Redesigning a minibinder against L-rhamnose mutarotase

The surface in question on L-rhamnose mutarotase is formed mainly by two helical stretches, where small residues such as alanine, glycine, serine and threonine lie among glutamates. A 76-residue helical minibinder was varied against this target, a few swaps at a time. Each trial was built on the best design so far, called the template, and compared with it. All structures and binding changes described here were computed, not measured.

Target sequence: MQRVCFLLKVRRDRIAEYRERHAAVWPEMCEALSATGWHNYSLFLRDDGLLVGYLETEDFAAARSGMEATEVNARWQAEMGPLFESLDGDRPDEAMKPLTEVFHLA

Starting binder sequence: SRARARKLLRKIEAARRFVAGLSPRRRRKHRPILRSMARRYRERVAAIDDFDADPRLRRRARKEIDFLEALLRRSQ

Here is the predicted structure of the unmutated complex.
């Protein structure tokens, strides 16, 4: 099992909407995440818009690739994209660059 | 471009490997979503001009999607 952590930045003026949208993530989106290998997936939001994502997966490239191909993710990413600070033309799910793990305690 | 077509092919190969590694129970549980994923890959392969630069890449991508779909049929 691979541990993955990534950072994104939610626009300061869109933080309230981001929270609201994630209080009731679409059930189809949750099922797609499970189906494509996203386990123990958490999103943590700092009050300035820094978003920390953490998940566990068998293979992150496969998990991202699987989600990218689902119709529900295409709809979700289209709605979420405007909430994030500059992604250089990328969708939020394309901008998830894994951080280096420097310590782990089981 | 040829580079974009290769990227899509690698994504499809990764998805096929992931589905092949699922238990039959997990494949059955998520079959509607996994079938939607396969259908969307097939649509992208057919629609993206990048494969026009190398038709062999399109054929390889279609073969991978066929294999992915066959795995999902065996789960039922």
């Amino acid at each position: 099992m691979q541990r993955v952590c990534f950072l994104l930045k939610v626009r300061r003026d869109r933080i309230a909407e981001y929270r609201e949208r994630h209080a009731a993530v679409w059930p189809e989106m949750c099922e797609a995440l499970s189906a494509t290998g996203w386990h123990n997936y958490s999103l943590f939001l700092r009050d300035d818009g820094l978003l920390v994502g953490y998940l566990e997966t068998e293979d992150f490239a496969a998990a991202r690739s699987g989600m990218e191909a689902t119709e529900v993710n295409a709809r979700w990413q289209a709605e979420m994209g405007p909430l994030f600070e500059s992604l250089d033309g990328d969708r939020p799910d394309e901008a998830m660059k894994p951080l280096t793990e420097v310590f782990h305690l089981a | 471009s040829r580079a974009r077509a290769r990227k899509l092919l690698r994504k499809i190969e990764a998805a096929r490997r992931f589905v092949a590694g699922l238990s039959p129970r997990r494949r059955r549980k998520h079959r509607p979503i996994l079938r939607s994923m396969a259908r969307r890959y097939r649509e992208r392969v057919a629609a993206i001009d990048d494969f026009d630069a190398d038709p062999r890449l399109r054929r390889r991508a279609r073969k991978e999607i066929d294999f992915l779909e066959a795995l999902l049929r065996r789960s039922q």

Swaps always refer to the binder, and target residues are identified as such. The starting design could not be placed reliably on the target.

Trial 1. The first swaps evaluated were H30N/R40K, and the result was a predicted looser binder than the template. Both lay in helix 2, where an imidazole became an amide and an arginine became a lysine of the same charge. Neither design had a dependable pose, so no contact could explain the difference.

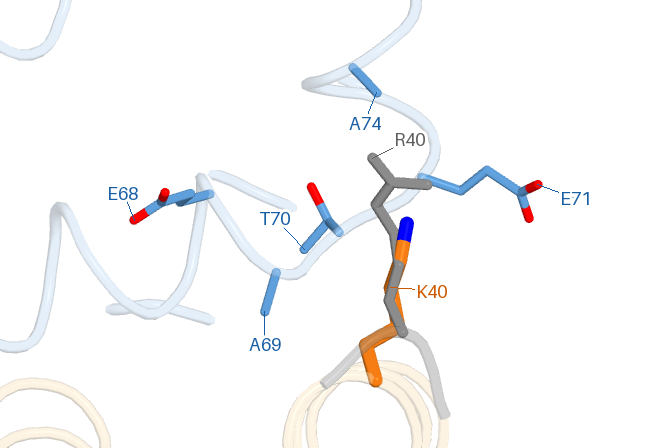
R40K near target Glu68, Ala69, Thr70 and Glu71, with the old side chain in gray, the new one in orange and target residues in blue. The close-ups each come from a single predicted structure, whose polar contacts are dashed; the text goes by what most predictions agree on, which may be fewer bonds.

Trial 2. Taken together, F18D/H30M appeared to disfavor binding in the model. An aromatic ring in helix 1 gave way to a short acid, and His30 to a flexible nonpolar chain. The binder's position remained uncertain, leaving the cause open, and the starting design stayed as the template.

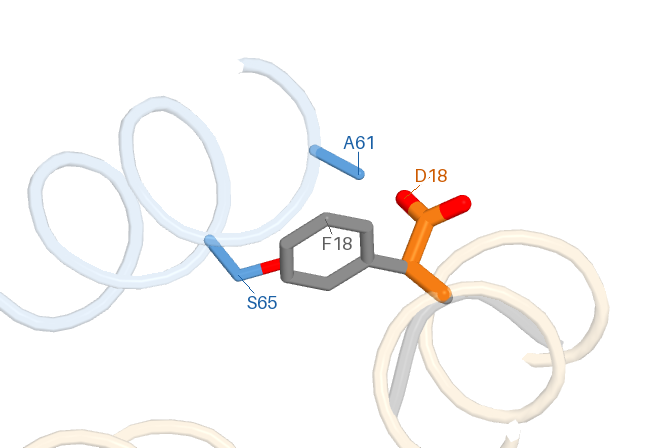
F18D near target Ala61 and Ser65, with the old binder laid onto the new pose.

Trial 3. F18L/L34F was expected to improve binding. The binder now took up a well-defined position, with Leu18 of helix 1 against target Thr36 and Ala62, and Phe34 of helix 2 resting on target Ala35. Moving the aromatic bulk from one helix to the other may have given a better fit to these small side chains, though neither swap was tested alone. This design became the template.

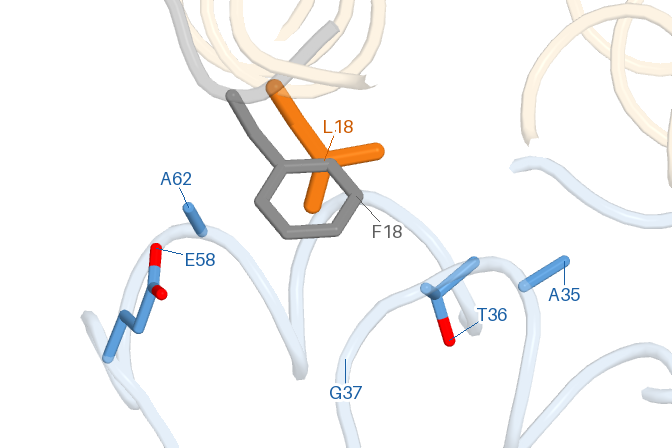
F18L beside target Ala35, Thr36 and Ala62.

Trial 4. K29E/H30L/M37L/R39A greatly weakened predicted binding. In the template, His30 hydrogen-bonded to target Glu31 and leaned on target Ala35, Met37 lay across target Gly66 and Ala69, and Arg39 formed a salt bridge with target Glu71. Lys29 only grazed target Glu31. The variant had no reliable placement, plausibly because it gave up polar partners for the glutamates while adding an acid nearby and reshaping a packing side chain.

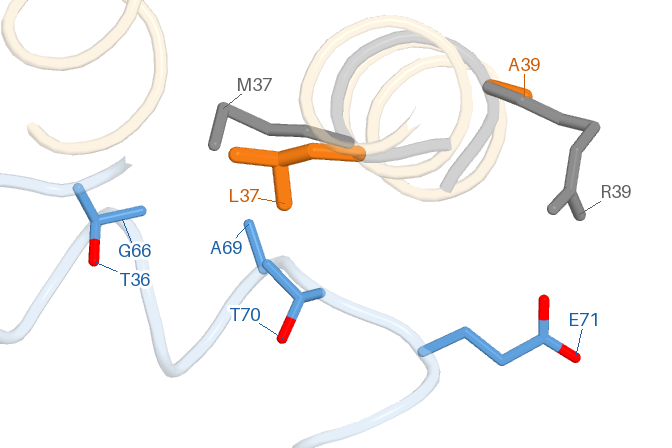
M37L/R39A near target Gly66, Ala69 and Glu71, with the variant laid onto the template's pose.

Trial 5. Next came H30L/R39M/R40K, which gave a far looser predicted binder than the template. Leucine and methionine could not reproduce the polar bonds of His30 and Arg39. Arg40 had hydrogen-bonded to the backbone of target Ala69 and lain along target Thr70 and Glu71. The pose became uncertain even with Met37 intact, suggesting that the polar side chains of helix 2 helped hold it.

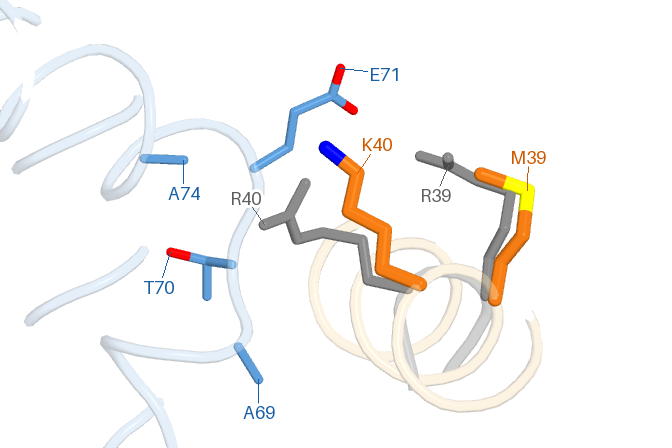
R40K/R39M near target Ala69, Thr70 and Glu71, with the variant laid onto the template's pose.

Trial 6. As a pair, P24A/R26K appeared roughly neutral for computed binding. Neither proline nor alanine at position 24 made lasting contact with the target, and Lys26 lost only the glancing touch of Arg26 on target Ser34 and His39. The start of helix 2 seemed peripheral, and the template was kept.

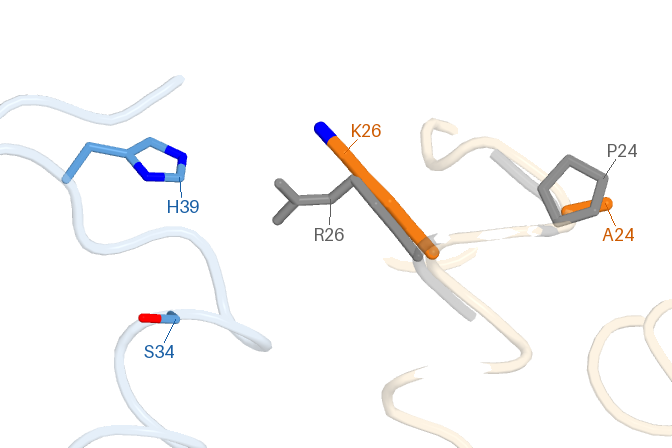
R26K/P24A with target Ser34 and His39.

Trial 7. K11R/F34Q was expected to weaken binding severely. Lys11 of helix 1 had lain against target Ser65 and Glu68, forming a salt bridge with the latter, while Phe34 covered target Ala35. The variant could not be positioned with confidence. Since arginine kept the charge, replacing a hydrophobic ring with a polar amide seemed the likelier cause.

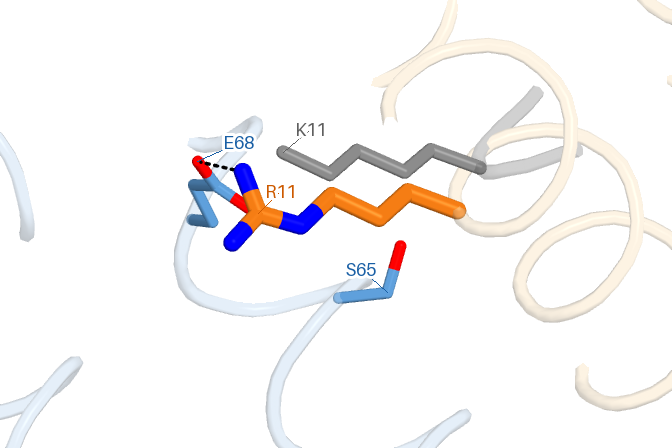
K11R beside target Ser65 and Glu68.

Trial 8. K11A/I33M/F34L/Y41F weakened modelled binding. It removed the lysine that paired with target Glu68 and the ring over target Ala35. It also replaced Ile33, which had nestled against target Glu31 and Ala32, and Tyr41, which had touched target Ala69 and hydrogen-bonded to the backbone of target Ser65. No dependable pose remained, and the loss could not be assigned to any one swap.

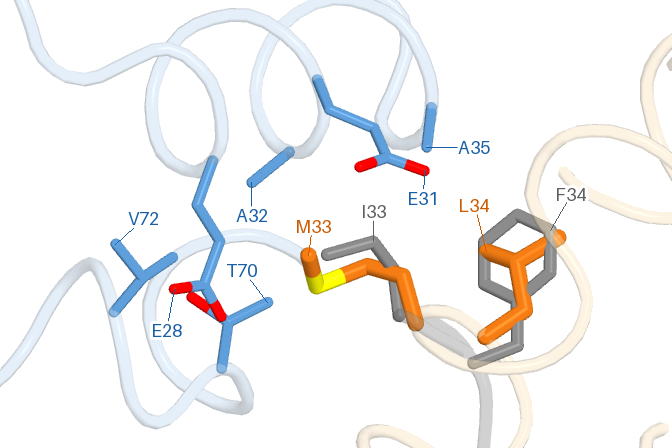
I33M/F34L near target Glu31, Ala32 and Ala35.

Trial 9. With R27I/P32G/S36G, the binder was predicted to be tighter than the template. Positions 27 and 32 made no steady contact before or after, and Gly36 skimmed target Ala69 and Glu71 much as serine had. Arg40 even stopped leaning on target Glu71. The contacts did not explain the gain, but all three helix 2 swaps were carried forward.

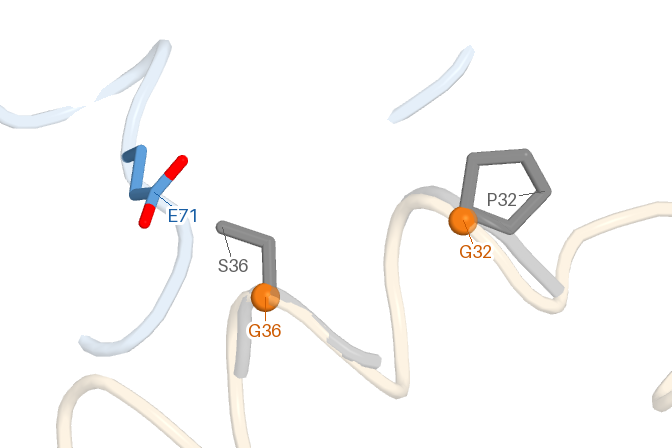
S36G/P32G with target Glu71.

Trial 10. Taken together, K11R/R44A appeared about neutral in the prediction, and the template stayed. Arg11 preserved the salt bridge to target Glu68, while Ala44 gave up the one Arg44 had made to the same residue. Met37 gained contact with target Thr70 and Arg40 with target Glu71, but Tyr41 lost its hydrogen bond. These changes may have offset one another. The tolerance of Arg11 here also pointed toward F34Q as the trouble in trial 7.

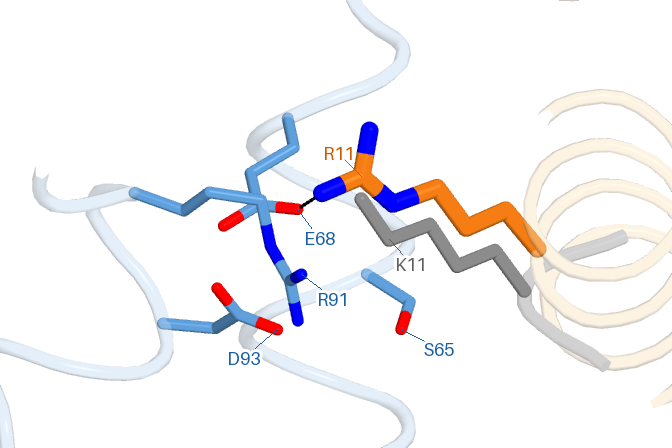
K11R with target Ser65, Glu68, Arg91 and Asp93.

Trial 11. I33Y/Y41M was expected to reduce binding sharply. Ile33 had fitted against target Glu31, Ala32 and Ala35, and Tyr41 had reached target Ala69 and the backbone of target Ser65. Tyrosine may have been too bulky at the first site, or methionine a poor substitute for a ring at the second. With no trustworthy pose for the variant, the two could not be distinguished.

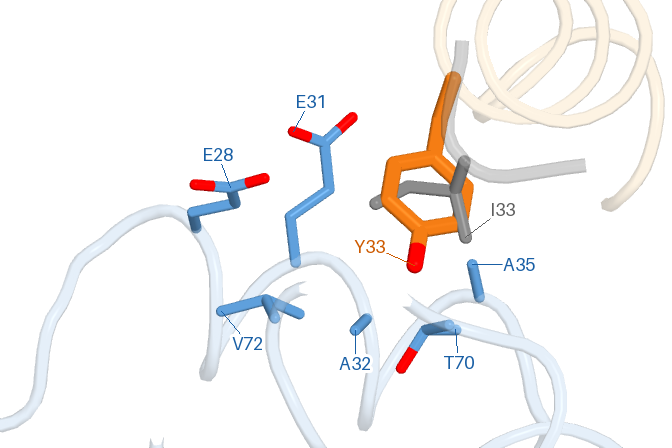
I33Y near target Glu28, Glu31, Ala32 and Ala35.

Trial 12. G36S/Y41F left predicted binding essentially unchanged and was not adopted. Phe41 kept the ring on target Ala69 but lacked the hydroxyl that had bonded to the backbone of target Ser65. Ser36 made the same faint contacts as glycine, and Ile33 slipped off target Ala35. The tyrosine's hydrogen bond therefore looked dispensable.

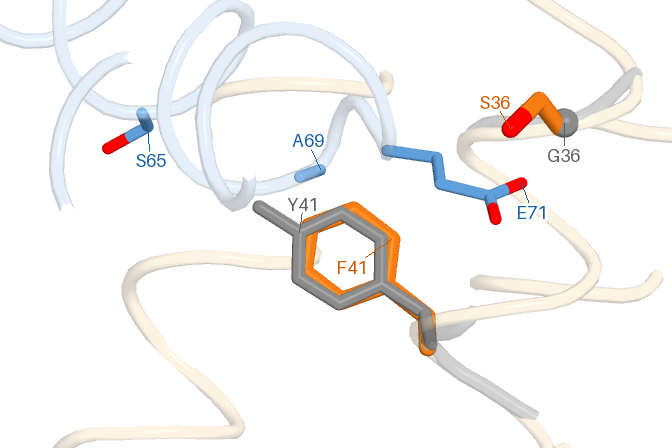
Y41F/G36S near target Ser65, Ala69 and Glu71.

Trial 13. The swaps evaluated here were Y41F/I48V, and they gave a tighter predicted binder, which became the template. Phe41 again rested on target Ala69 without the hydrogen bond, and Arg44 lost its salt bridge to target Glu68. Position 48, in a loop, had no lasting target contact with either side chain. Comparison with trial 12 hinted at an indirect benefit from Val48 or from keeping Gly36, but the contacts offered no explanation.

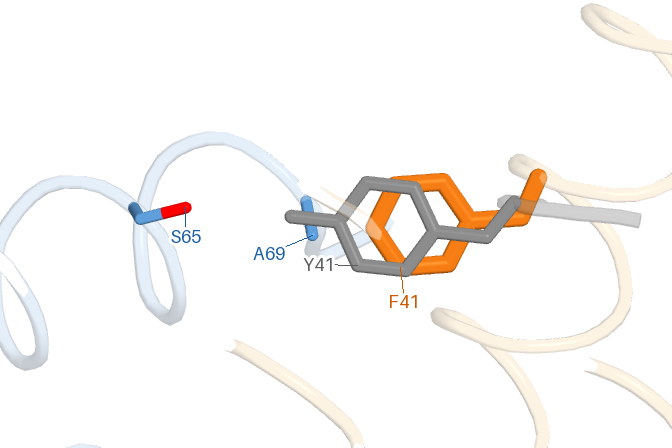
Y41F beside target Ser65 and Ala69.

Trial 14. In combination, H30V/M37L appeared to disfavor modelled binding strongly, and the pose was no longer well defined. Valine could not supply the hydrogen bond from His30 to target Glu31. Met37 had stretched over target Gly66, Ala69 and Thr70, a shallow patch that a shorter, branched leucine may cover less well. Either loss could have been responsible.

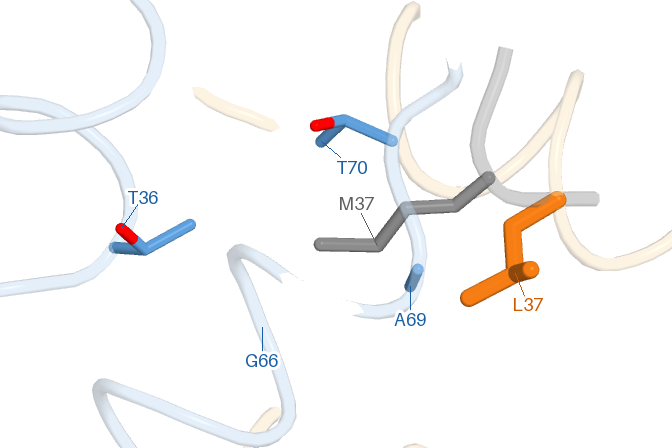
M37L near target Thr36, Gly66, Ala69 and Thr70.

Trial 15. R26K/E43R/F67R/R74A was expected to improve binding, and all four swaps entered the template. None of the new side chains, at 26 and 43 in helix 2 or at 67 and 74 in helix 4, steadily touched the target. The light contact of Arg26 with target Ser34 and Ala35 disappeared, while Arg40 gained a hydrogen bond to the backbone of target Glu68. A more positive binder may have suited this acidic surface, although no swap was isolated.

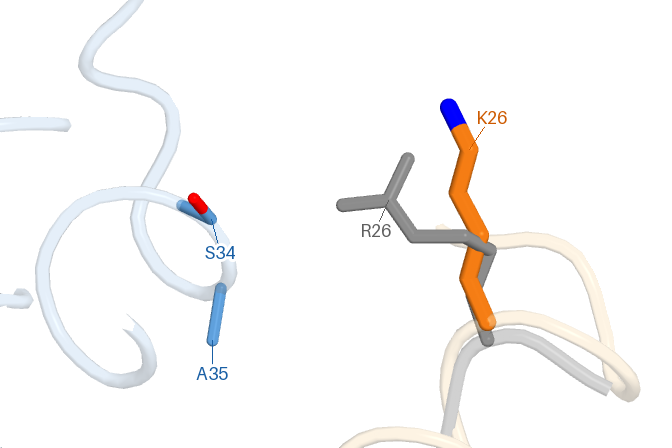
R26K with target Ser34 and Ala35.

Trial 16. R40T/R62L/E64Q strengthened predicted binding and was carried forward. Arg40 had reached the backbone of target Glu68 and lain against target Glu71. The compact Thr40 instead sat on target Ala69 and hydrogen-bonded to its backbone. Arg44 took over the bond to the backbone of target Glu68, and Ala14 and Leu18 gained contact with target Ala62. Positions 62 and 64 of the binder's helix 4 stayed out of the interface, so closer seating around threonine was a reasonable, if unproven, explanation.

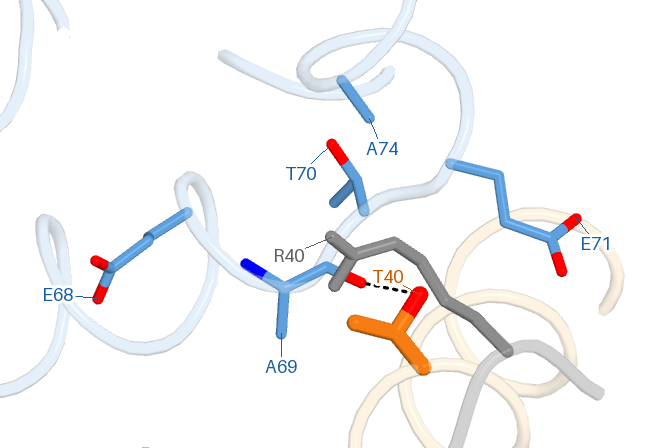
R40T beside target Glu68, Ala69, Thr70 and Glu71.

Trial 17. With A15E/L22M/R44E, the result was a much looser predicted binder than the template. Where Ala15 had only brushed the surface, Glu15 hydrogen-bonded to target Ser65 and the backbone of target Gly66, and pressed against that glycine. However, Glu44 lost the bond to the backbone of target Glu68, and Ala14 and Leu18 came off target Ala62. Loop residue 22 still just grazed target Ala35. The new hydrogen bonds apparently could not repay the lost contacts and the added negative charge.

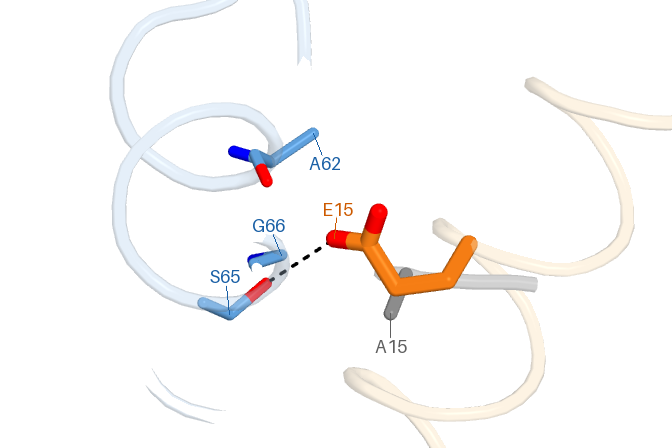
A15E beside target Ala62, Ser65 and Gly66.

Trial 18. As a group, L22M/G36H/R39K/T40W appeared highly unfavorable for computed binding. Met22 changed little, but His36 met target Thr70 and Glu71, bonding to the latter's backbone, and Arg17 paired with target Asp59. Trp40 covered target Glu68 and Ala69 at the cost of threonine's hydrogen bond. Lys39 did not keep the salt bridge to target Glu71, and Arg43 lost the one it had by then formed there. Leu18 also left target Ala62, and Arg44 lost its backbone bond. The larger side chains may have propped the binder out of its close fit.

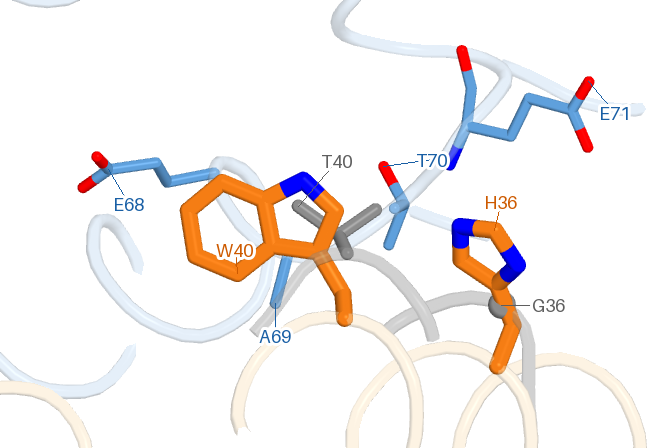
T40W/G36H beside target Glu68, Ala69, Thr70 and Glu71.

Trial 19. K11M/R39E was expected to weaken binding greatly. Met11 lay against target Ser65 and Glu68 but had no charge for the salt bridge that lysine had made. Glu39 no longer engaged target Glu71, which probably repelled it. Arg44 lost its bond to the backbone of target Glu68, and renewed contact between Ile33 and target Ala35 evidently did not compensate.

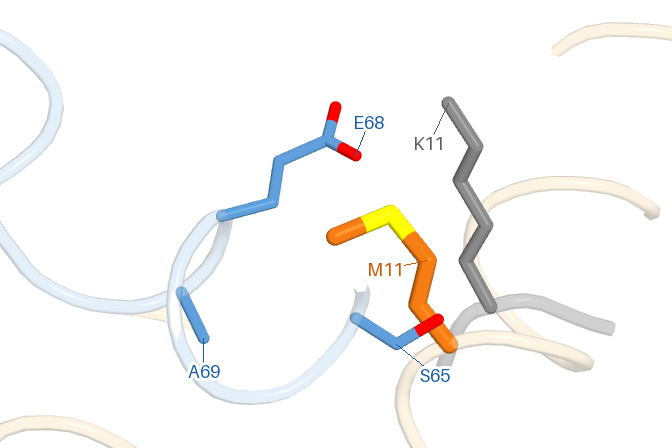
K11M beside target Ser65, Glu68 and Ala69.

The best design was the one from trial 16, with a confidently modelled interface and far better predicted binding than the start. It carried F18L/R26K/R27I/P32G/L34F/S36G/R40T/Y41F/E43R/I48V/R62L/E64Q/F67R/R74A.

Final binder sequence: SRARARKLLRKIEAARRLVAGLSPRKIRKHRGIFRGMARTFRRRVAAVDDFDADPRLRRRALKQIDRLEALLRASQ

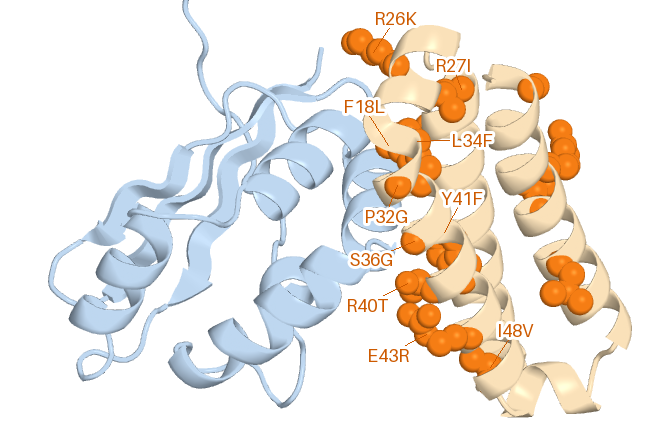
The whole final complex, with the target in pale blue, the binder in pale orange and side chains that differ from the start as orange spheres.

The predictions favored a closely fitting hydrophobic face over the target's small residues. From helix 1, Ala14 and Leu18 met target Ala62, with Leu18 also reaching target Thr36. From helix 2, Ile33 lay on target Glu31 and Ala32, Phe34 on target Ala35, Met37 across target Gly66 and Ala69, and Phe41 on target Ala69. A small polar threonine at position 40 supplied both packing and a backbone hydrogen bond.

Around that face, the predictions favored positive charges and hydrogen-bond donors: lysine or arginine at 11 for target Glu68, His30 for target Glu31, and Arg39 and Arg43 for target Glu71. Arg44 bonded to the backbone of target Glu68, though an earlier template had tolerated alanine there. Every variant that replaced His30, Ile33, Phe34, Met37 or Arg39 was predicted to bind less well, always in company with other swaps. The changes to avoid, on these predictions, were acids on the binding face, loss of the glutamates' partners, a polar residue at 34, and bulky rings at 33, 36 or 40. New contacts were no guarantee of better predicted binding when they displaced existing ones.